Client: The target is a pentapeptide repeat-containing protein from Gammaproteobacteria, with this sequence: MHDDADSRLVELLCQGRVAAFNEARAGMEAPSIRGADLCAADLRELDARNLDMRDCHLRRADLRGLDLSTARLEGCSLAEARVSGALFPADFSAEELNLSLSHGTRLRRR

The starting minibinder is: NNAYEYIAVPSKAGVMIMPDVDLSKPEEAEKEFIFVLNGFKKLSEEEKKEFLKAFREIIEEKLKELEEQ

Predicted complex (target, then binder):
């Protein structure tokens, strides 16, 4: 499921190395961190273009100001995440996002 | 808890998350709105218009609720 490049990407984010992640993914069309445990991670400045983030655990993660509009976010849980100014994919309803932010339910597309 | 303090504003570009400000803590509110402004600047002109129209409807709905109290 994960190749070596994807595993390195997850490791960089778990280490808090967002700038290194951005550089490592730069030539990749659809990088994946699917299923990563990023609870409490500071992800500000993340390059999330076409990033497969399905099933990530994002409890208390800092996502402020991120453009997530082209990311895949199905199955993510967002309990207590910081999301001011984040742009989420249009595929999710406001109600689904609010529920995940408050109760950590896994995101589902409409 | 900050999760219930957000306003989700849907548009074709995506769902923009606005903080629900705490006016008793103006410095904290200002910091959160900086992230909103940076997100808004990334939108195309058509996306900005769509977002503002959607946000206006939410504001109008909230004003009606306050006037009914």
């Amino acid at each position: 499921m994960h190749d070596d490049a994807d595993s390195r990407l997850v490791e960089l984010l778990c280490q808090g190395r967002v700038a290194a992640f951005n550089e490592a993914r730069a030539g990749m069309e659809a990088p994946s961190i699917r299923g990563a445990d990023l609870c409490a991670a500071d992800l500000r400045e993340l390059d999330a273009r076409n990033l497969d983030m399905r099933d990530c655990h994002l409890r208390r993660a800092d996502l402020r100001g991120l453009d997530l509009s082209t990311a895949r976010l199905e199955g993510c849980s967002l309990a207590e995440a910081r999301v001011s100014g984040a742009l989420f994919p249009a595929d999710f309803s406001a109600e689904e996002l609010n529920l995940s932010l408050s109760h950590g339910t896994r995101l589902r597309r409409r | 808890n900050n999760a219930y303090e957000y306003i989700a504003v849907p548009s074709k570009a995506g769902v923009m998350i606005m903080p629900d400000v705490d006016l008793s803590k103006p410095e904290e509110a200002e910091k959160e709105f900086i992230f909103v402004l940076n997100g808004f600047k990334k939108l195309s002109e058509e996306e900005k218009k769509e977002f503002l129209k959607a946000f206006r409807e939410i504001i109008e709905e909230k004003l009606k609720e306050l006037e009914e109290q």

Consultant: None of these binders has been made or tested, so all structures and binding effects are predictions.

Client: What does A8P do in the binder's first strand?

Consultant: It is predicted to strengthen binding. Alanine touches the target's A94, and proline keeps that contact while also reaching N98. Its ring probably covers more of this target helix and may stiffen the binder's backbone. The edit is carried forward.

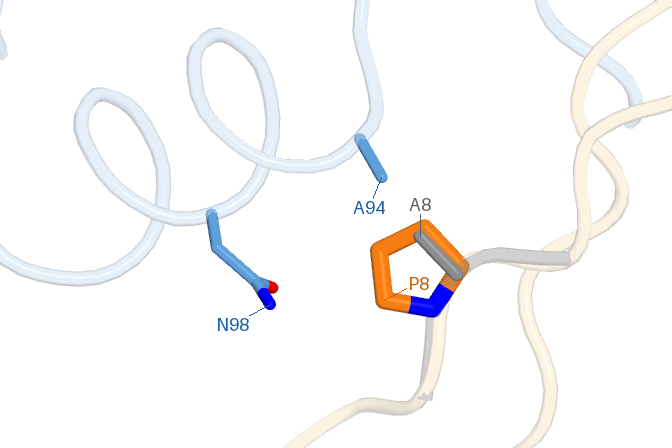
A8P beside target A94 and N98, with the old side chain gray, the new one orange and target residues blue, as in every close-up. The close-ups each come from a single predicted structure, whose polar contacts are dashed; the description keeps to bonds found in a majority of the models.

Client: And G39M, in the first helix?

Consultant: Predicted affinity rises, so M39 joins the best design so far. Glycine only grazes target G65 and G85, whereas methionine lies against D67 and L87. Its long, flexible side chain seems to fill vacant space, outweighing the loss of binder M16's contacts and of binder K42's hydrogen bond to the G65 backbone.

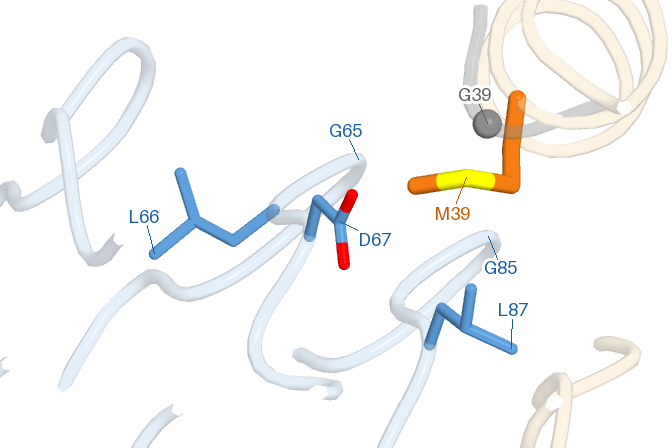
G39M with target G65, L66, D67, G85 and L87.

Client: What about F35L, a turn earlier in that helix?

Consultant: Predicted binding is about level with the best design so far, and F35 stays. Phenylalanine spans target R44, R64, G65 and S84. Leucine holds only R64 and S84, and binder V36 loses touch with G85, so this smaller hydrophobic footprint appears to suffice.

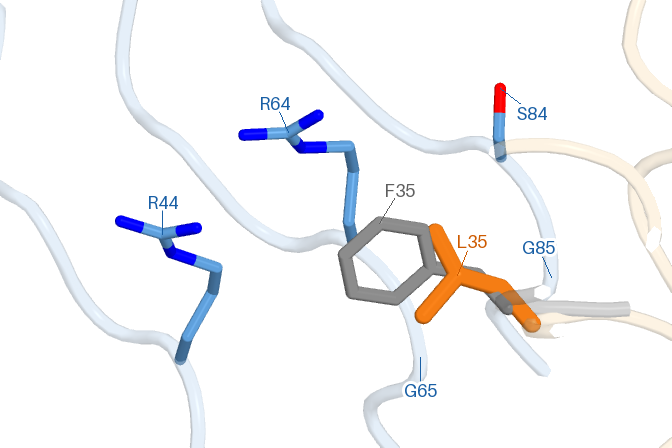
F35L with target R44, R64, G65, S84 and G85.

Client: The next round combines Y6Q, V15S and V36A.

Consultant: Together they are predicted to destabilize the complex severely, and are dropped. The original side chains meet target V83 and L101 through Y6, L97 through V15, and G85 through V36. The variant has no reliable placement, so its contacts are unknown. Stripping away so much hydrophobic surface is a plausible cause, but no single edit can be blamed.

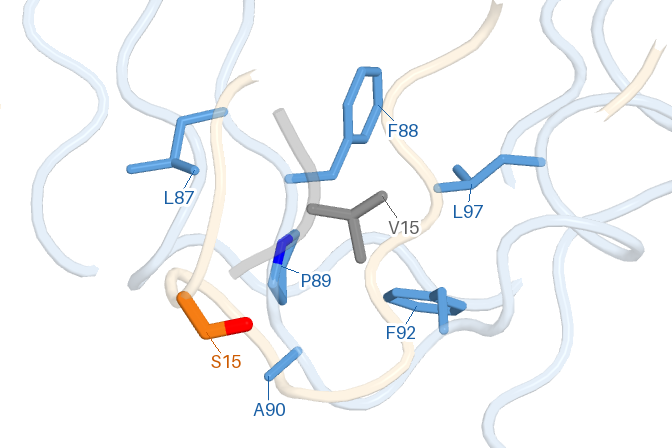
V15S, with the variant laid onto the earlier design's pose, near target L87, F88 and L97.

Client: How does G14Y fare in the second strand?

Consultant: Predicted affinity falls steeply, and glycine stays. Like glycine, tyrosine merely brushes target residues L87 through A90. Meanwhile the binder's first strand shifts: Y6 leaves target V83 for A94, giving up its backbone hydrogen bond, Y4 moves onto V83 and L101, and P8 loses A94. A side chain at position 14 may disturb how the strands sit.

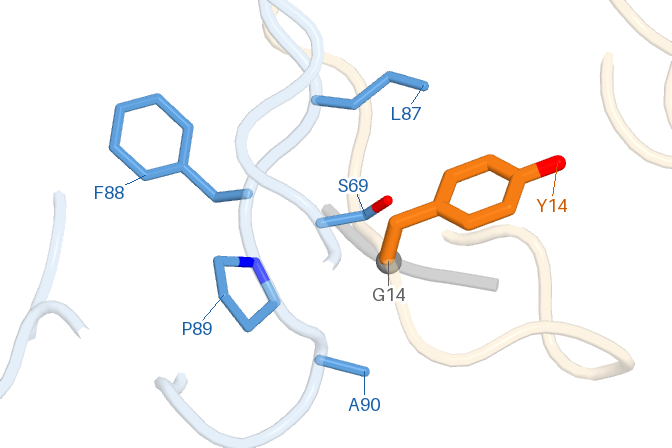
G14Y with target S69, L87, F88, P89 and A90.

Client: What happens with A13W, in the adjoining loop?

Consultant: It leaves predicted binding essentially unchanged and is not kept. Alanine skims target S69 and L87, while tryptophan skims S69 and A90, and binder E32 rests less closely against S84. The large ring apparently finds no pocket to fill.

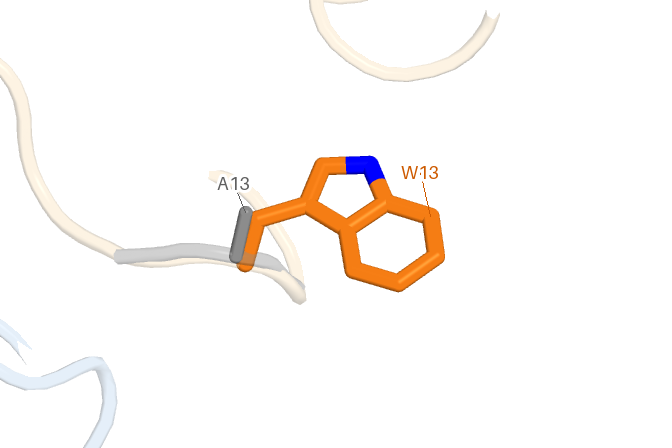
A13W, with no target residue close enough to be drawn.

Client: And G14E?

Consultant: It is predicted to weaken binding greatly, so it is discarded. Glutamate reaches further than glycine, hydrogen bonding to target S69 and contacting L87, but it puts negative charge near D67. The first strand also shifts just as it does with G14Y. Since neutral tyrosine causes that too, repulsion is unlikely to be the whole story, and the position probably needs glycine's small size or backbone freedom.

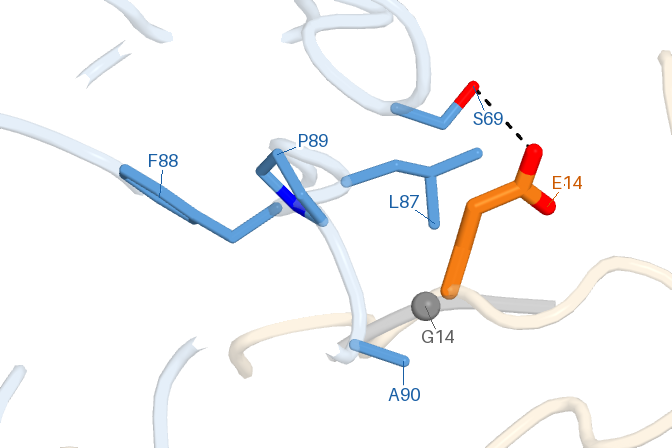
G14E with target S69, L87, F88, P89 and A90.

Client: What if G14E comes with I17Y and F35Y?

Consultant: That combination is expected to hurt badly and is set aside. Binder I17 normally nestles against target V83 and F88 while its backbone pairs with G85 and A86, and F35 covers the patch around R64. The variant's position on the target is too uncertain to read new contacts. G14E is damaging alone, so this round says little about either tyrosine.

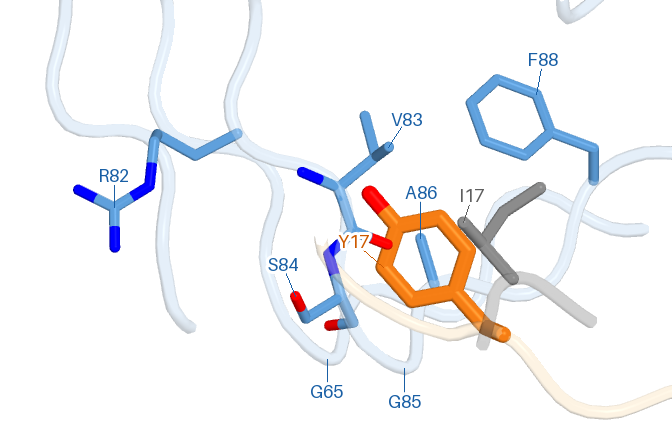
I17Y, with the variant laid onto the earlier design's pose, near target V83, G85, A86 and F88.

Client: What does L43K do, in the loop after the first helix?

Consultant: It is predicted to diminish binding, and L43 remains. Leucine hardly reaches target L87, whereas lysine contacts it and hydrogen bonds to S69, and binder F40 gains D67 and L87. However, binder E32 loses its salt bridge to R64 and its hold on S84, and binder K42 nears the like-charged target R49. Gains at one end of the helix seem to cost more at the other.

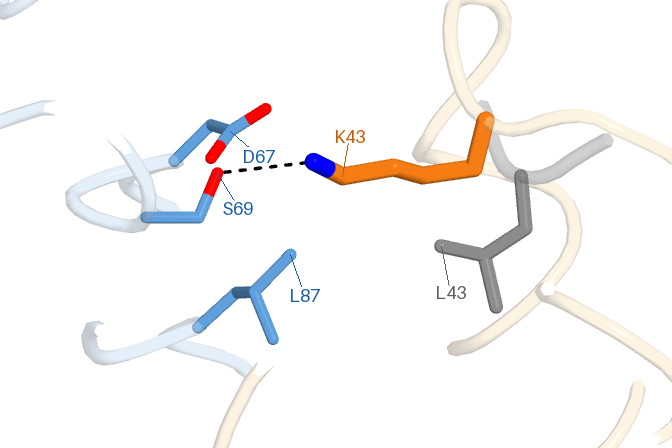
L43K with target D67, S69 and L87.

Client: How about N1Q, Y4N and S24M together?

Consultant: They are predicted to stabilize the complex, and all three enter the best design so far. These loop positions make no consistent contact with the target before or after, so the contacts don't explain the gain, and none of the edits can be credited individually.

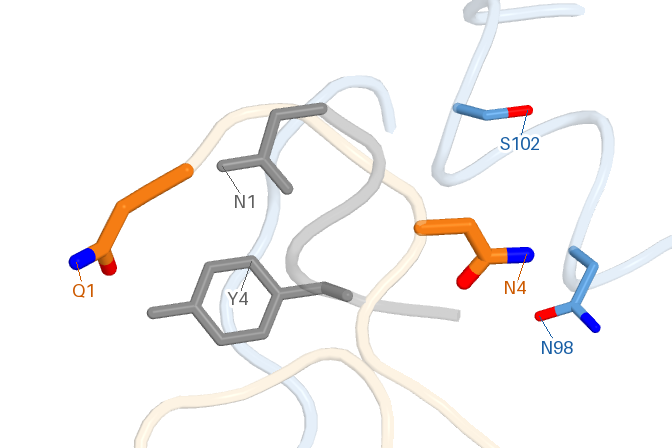
Y4N and N1Q, with the old binder laid onto the new pose, near target N98 and S102.

Client: And P19S with F35M and K42A?

Consultant: Predicted affinity drops sharply, so none is adopted. Serine forms a hydrogen bond to target S84, which proline only grazed, and binder Y6 gains one to the A81 backbone. But methionine retains only R64 from phenylalanine's patch, and alanine gives up lysine's faint touch on G65. Reduced coverage or the loss of proline's rigidity could be responsible, though the edits can't be separated.

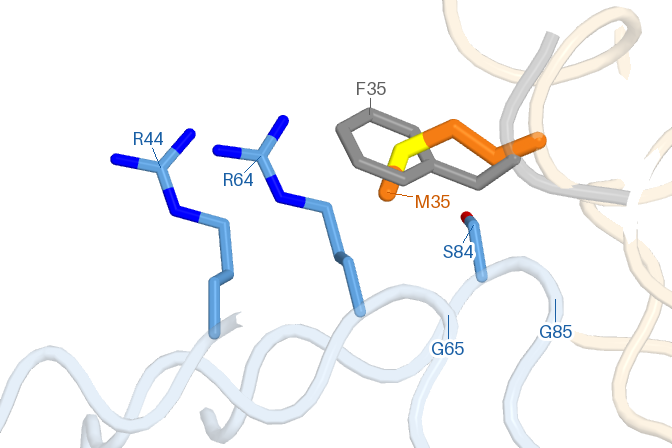
F35M with target R44, R64, G65, S84 and G85.

Client: What about M39I?

Consultant: Predicted affinity holds about steady, and methionine stays. Isoleucine keeps target D67 and L87 and trades L66 for G85, while binder P19 settles against S84. Either hydrophobic side chain seems able to fill the space that glycine left open.

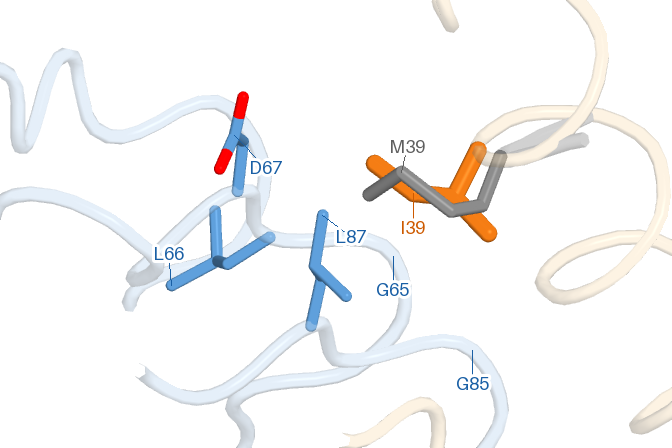
M39I with target G65, L66, D67, G85 and L87.

Client: This round has E5P, E32D and I58V.

Consultant: The set is predicted to be roughly neutral and isn't carried forward. Aspartate preserves glutamate's salt bridges to target R64 and R82 and its hydrogen bond to S84, suggesting that the charge matters more than side-chain length. Positions 5 and 58 stay clear of the target. Elsewhere, binder P19 gains S84 and binder F51 loses L87.

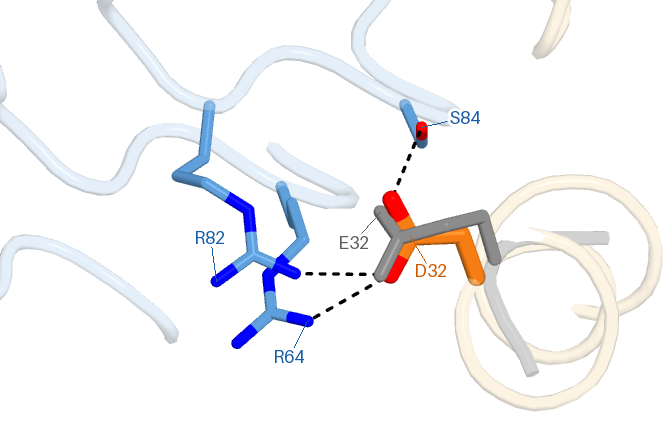
E32D with target R64, R82 and S84.

Client: How does V15I compare?

Consultant: It makes little difference to predicted binding, so valine remains. Both residues pair with the backbone of target F88 and touch L97. Isoleucine also reaches F92 and S93, and binder N4 picks up hydrogen bonds to N98 and S102. There is apparently room for a larger side chain, but extra contacts need not bring a gain.

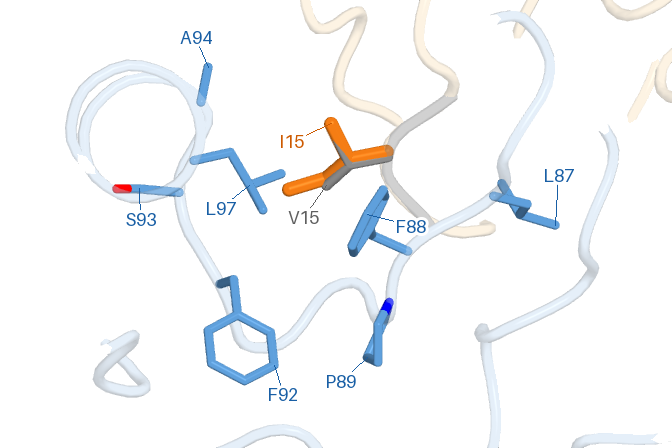
V15I with target F88, F92, S93 and L97.

Client: What does Y6F do?

Consultant: Binding is predicted to stay much the same, and tyrosine is retained. Phenylalanine still rests against target V83 and S84 but loses L101 and the hydrogen bond to the V83 backbone, while binder N4 gains one to S102. The ring therefore looks more important than the hydroxyl.

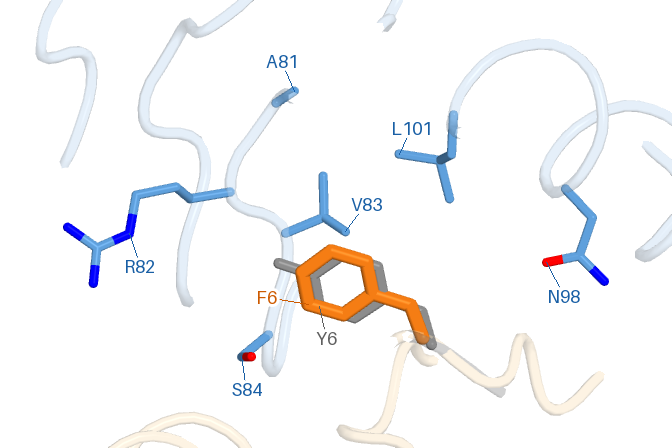
Y6F with target V83, S84 and L101.

Client: And P10V, further along that strand?

Consultant: It is expected neither to help nor to hurt appreciably, and is left out. Proline has no lasting contact with the target, and valine only brushes A94 and R110, probably too lightly to matter.

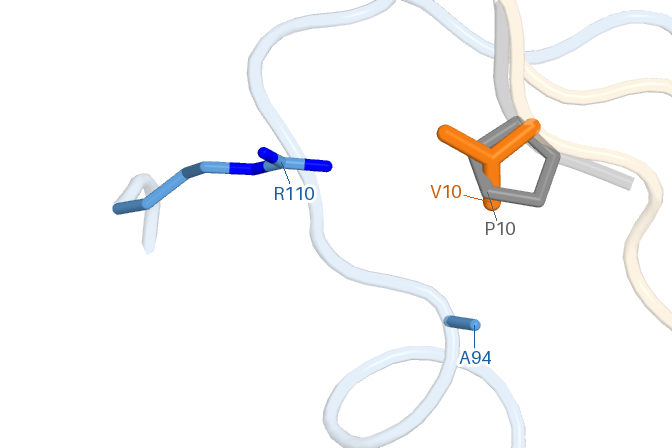
P10V with target A94 and R110.

Client: What happens with V36Y in the first helix?

Consultant: It is predicted to weaken binding, so V36 stays. Valine sits snugly against target G85, but tyrosine makes only glancing contact, and neighboring binder F35 loses G65. The bulky ring may keep the helix from seating closely.

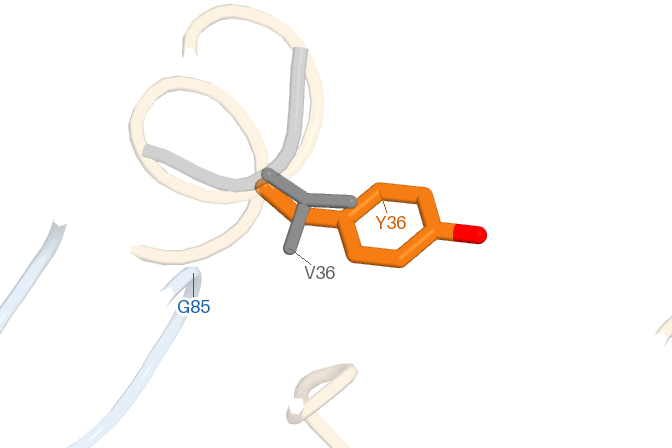
V36Y with target G85.

Client: And S11H, in the first strand?

Consultant: Predicted affinity falls, and serine is kept. Both side chains only skim target A90, so the contacts offer no explanation.

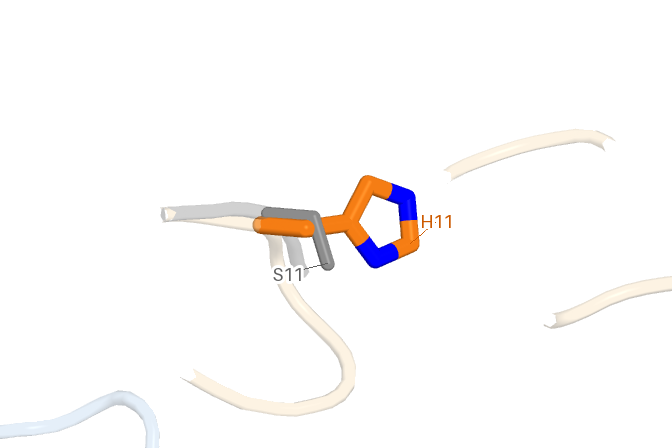
S11H, with no target residue close enough to be drawn.

Client: Which design is best overall?

Consultant: The one carrying N1Q, Y4N, A8P, S24M and G39M. It is predicted to bind far more strongly than the starting design, with a confidently modelled interface. Its sequence is: QNANEYIPVPSKAGVMIMPDVDLMKPEEAEKEFIFVLNMFKKLSEEEKKEFLKAFREIIEEKLKELEEQ

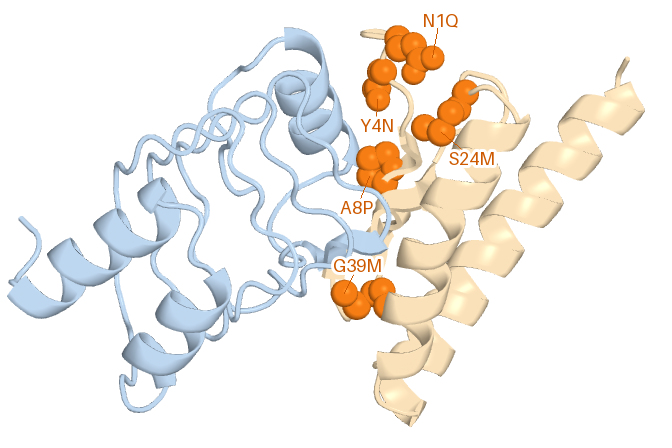
The whole final complex, with the target pale blue, the binder pale orange and side chains that differ from the start as orange spheres.

Client: What does this target want from a binder?

Consultant: The predictions favor a strand that pairs with the target backbone at G85, A86 and F88. Binder positions 15 and 17 supply that pairing, with valine or isoleucine at 15 against target L97 and isoleucine at 17 against V83 and F88. The neighboring strand does well with an aromatic ring at 6 over target V83 and S84, and proline at 8 against A94 and N98.

Along the binder's first helix, they favor an acidic residue at 32 facing target R64 and R82, phenylalanine or leucine at 35 over R64 and S84, and compact valine at 36 against G85. Methionine or isoleucine at 39 fills the space by target D67 and L87, and binder F51 also meets L87.

They argue against replacing the binder's G14, and against tyrosine at 36, lysine at 43, histidine at 11 or shrinking several hydrophobic contact residues at once. Above all, they favor filling gaps while preserving the existing fit, since new hydrogen bonds fail to compensate when established contacts are displaced.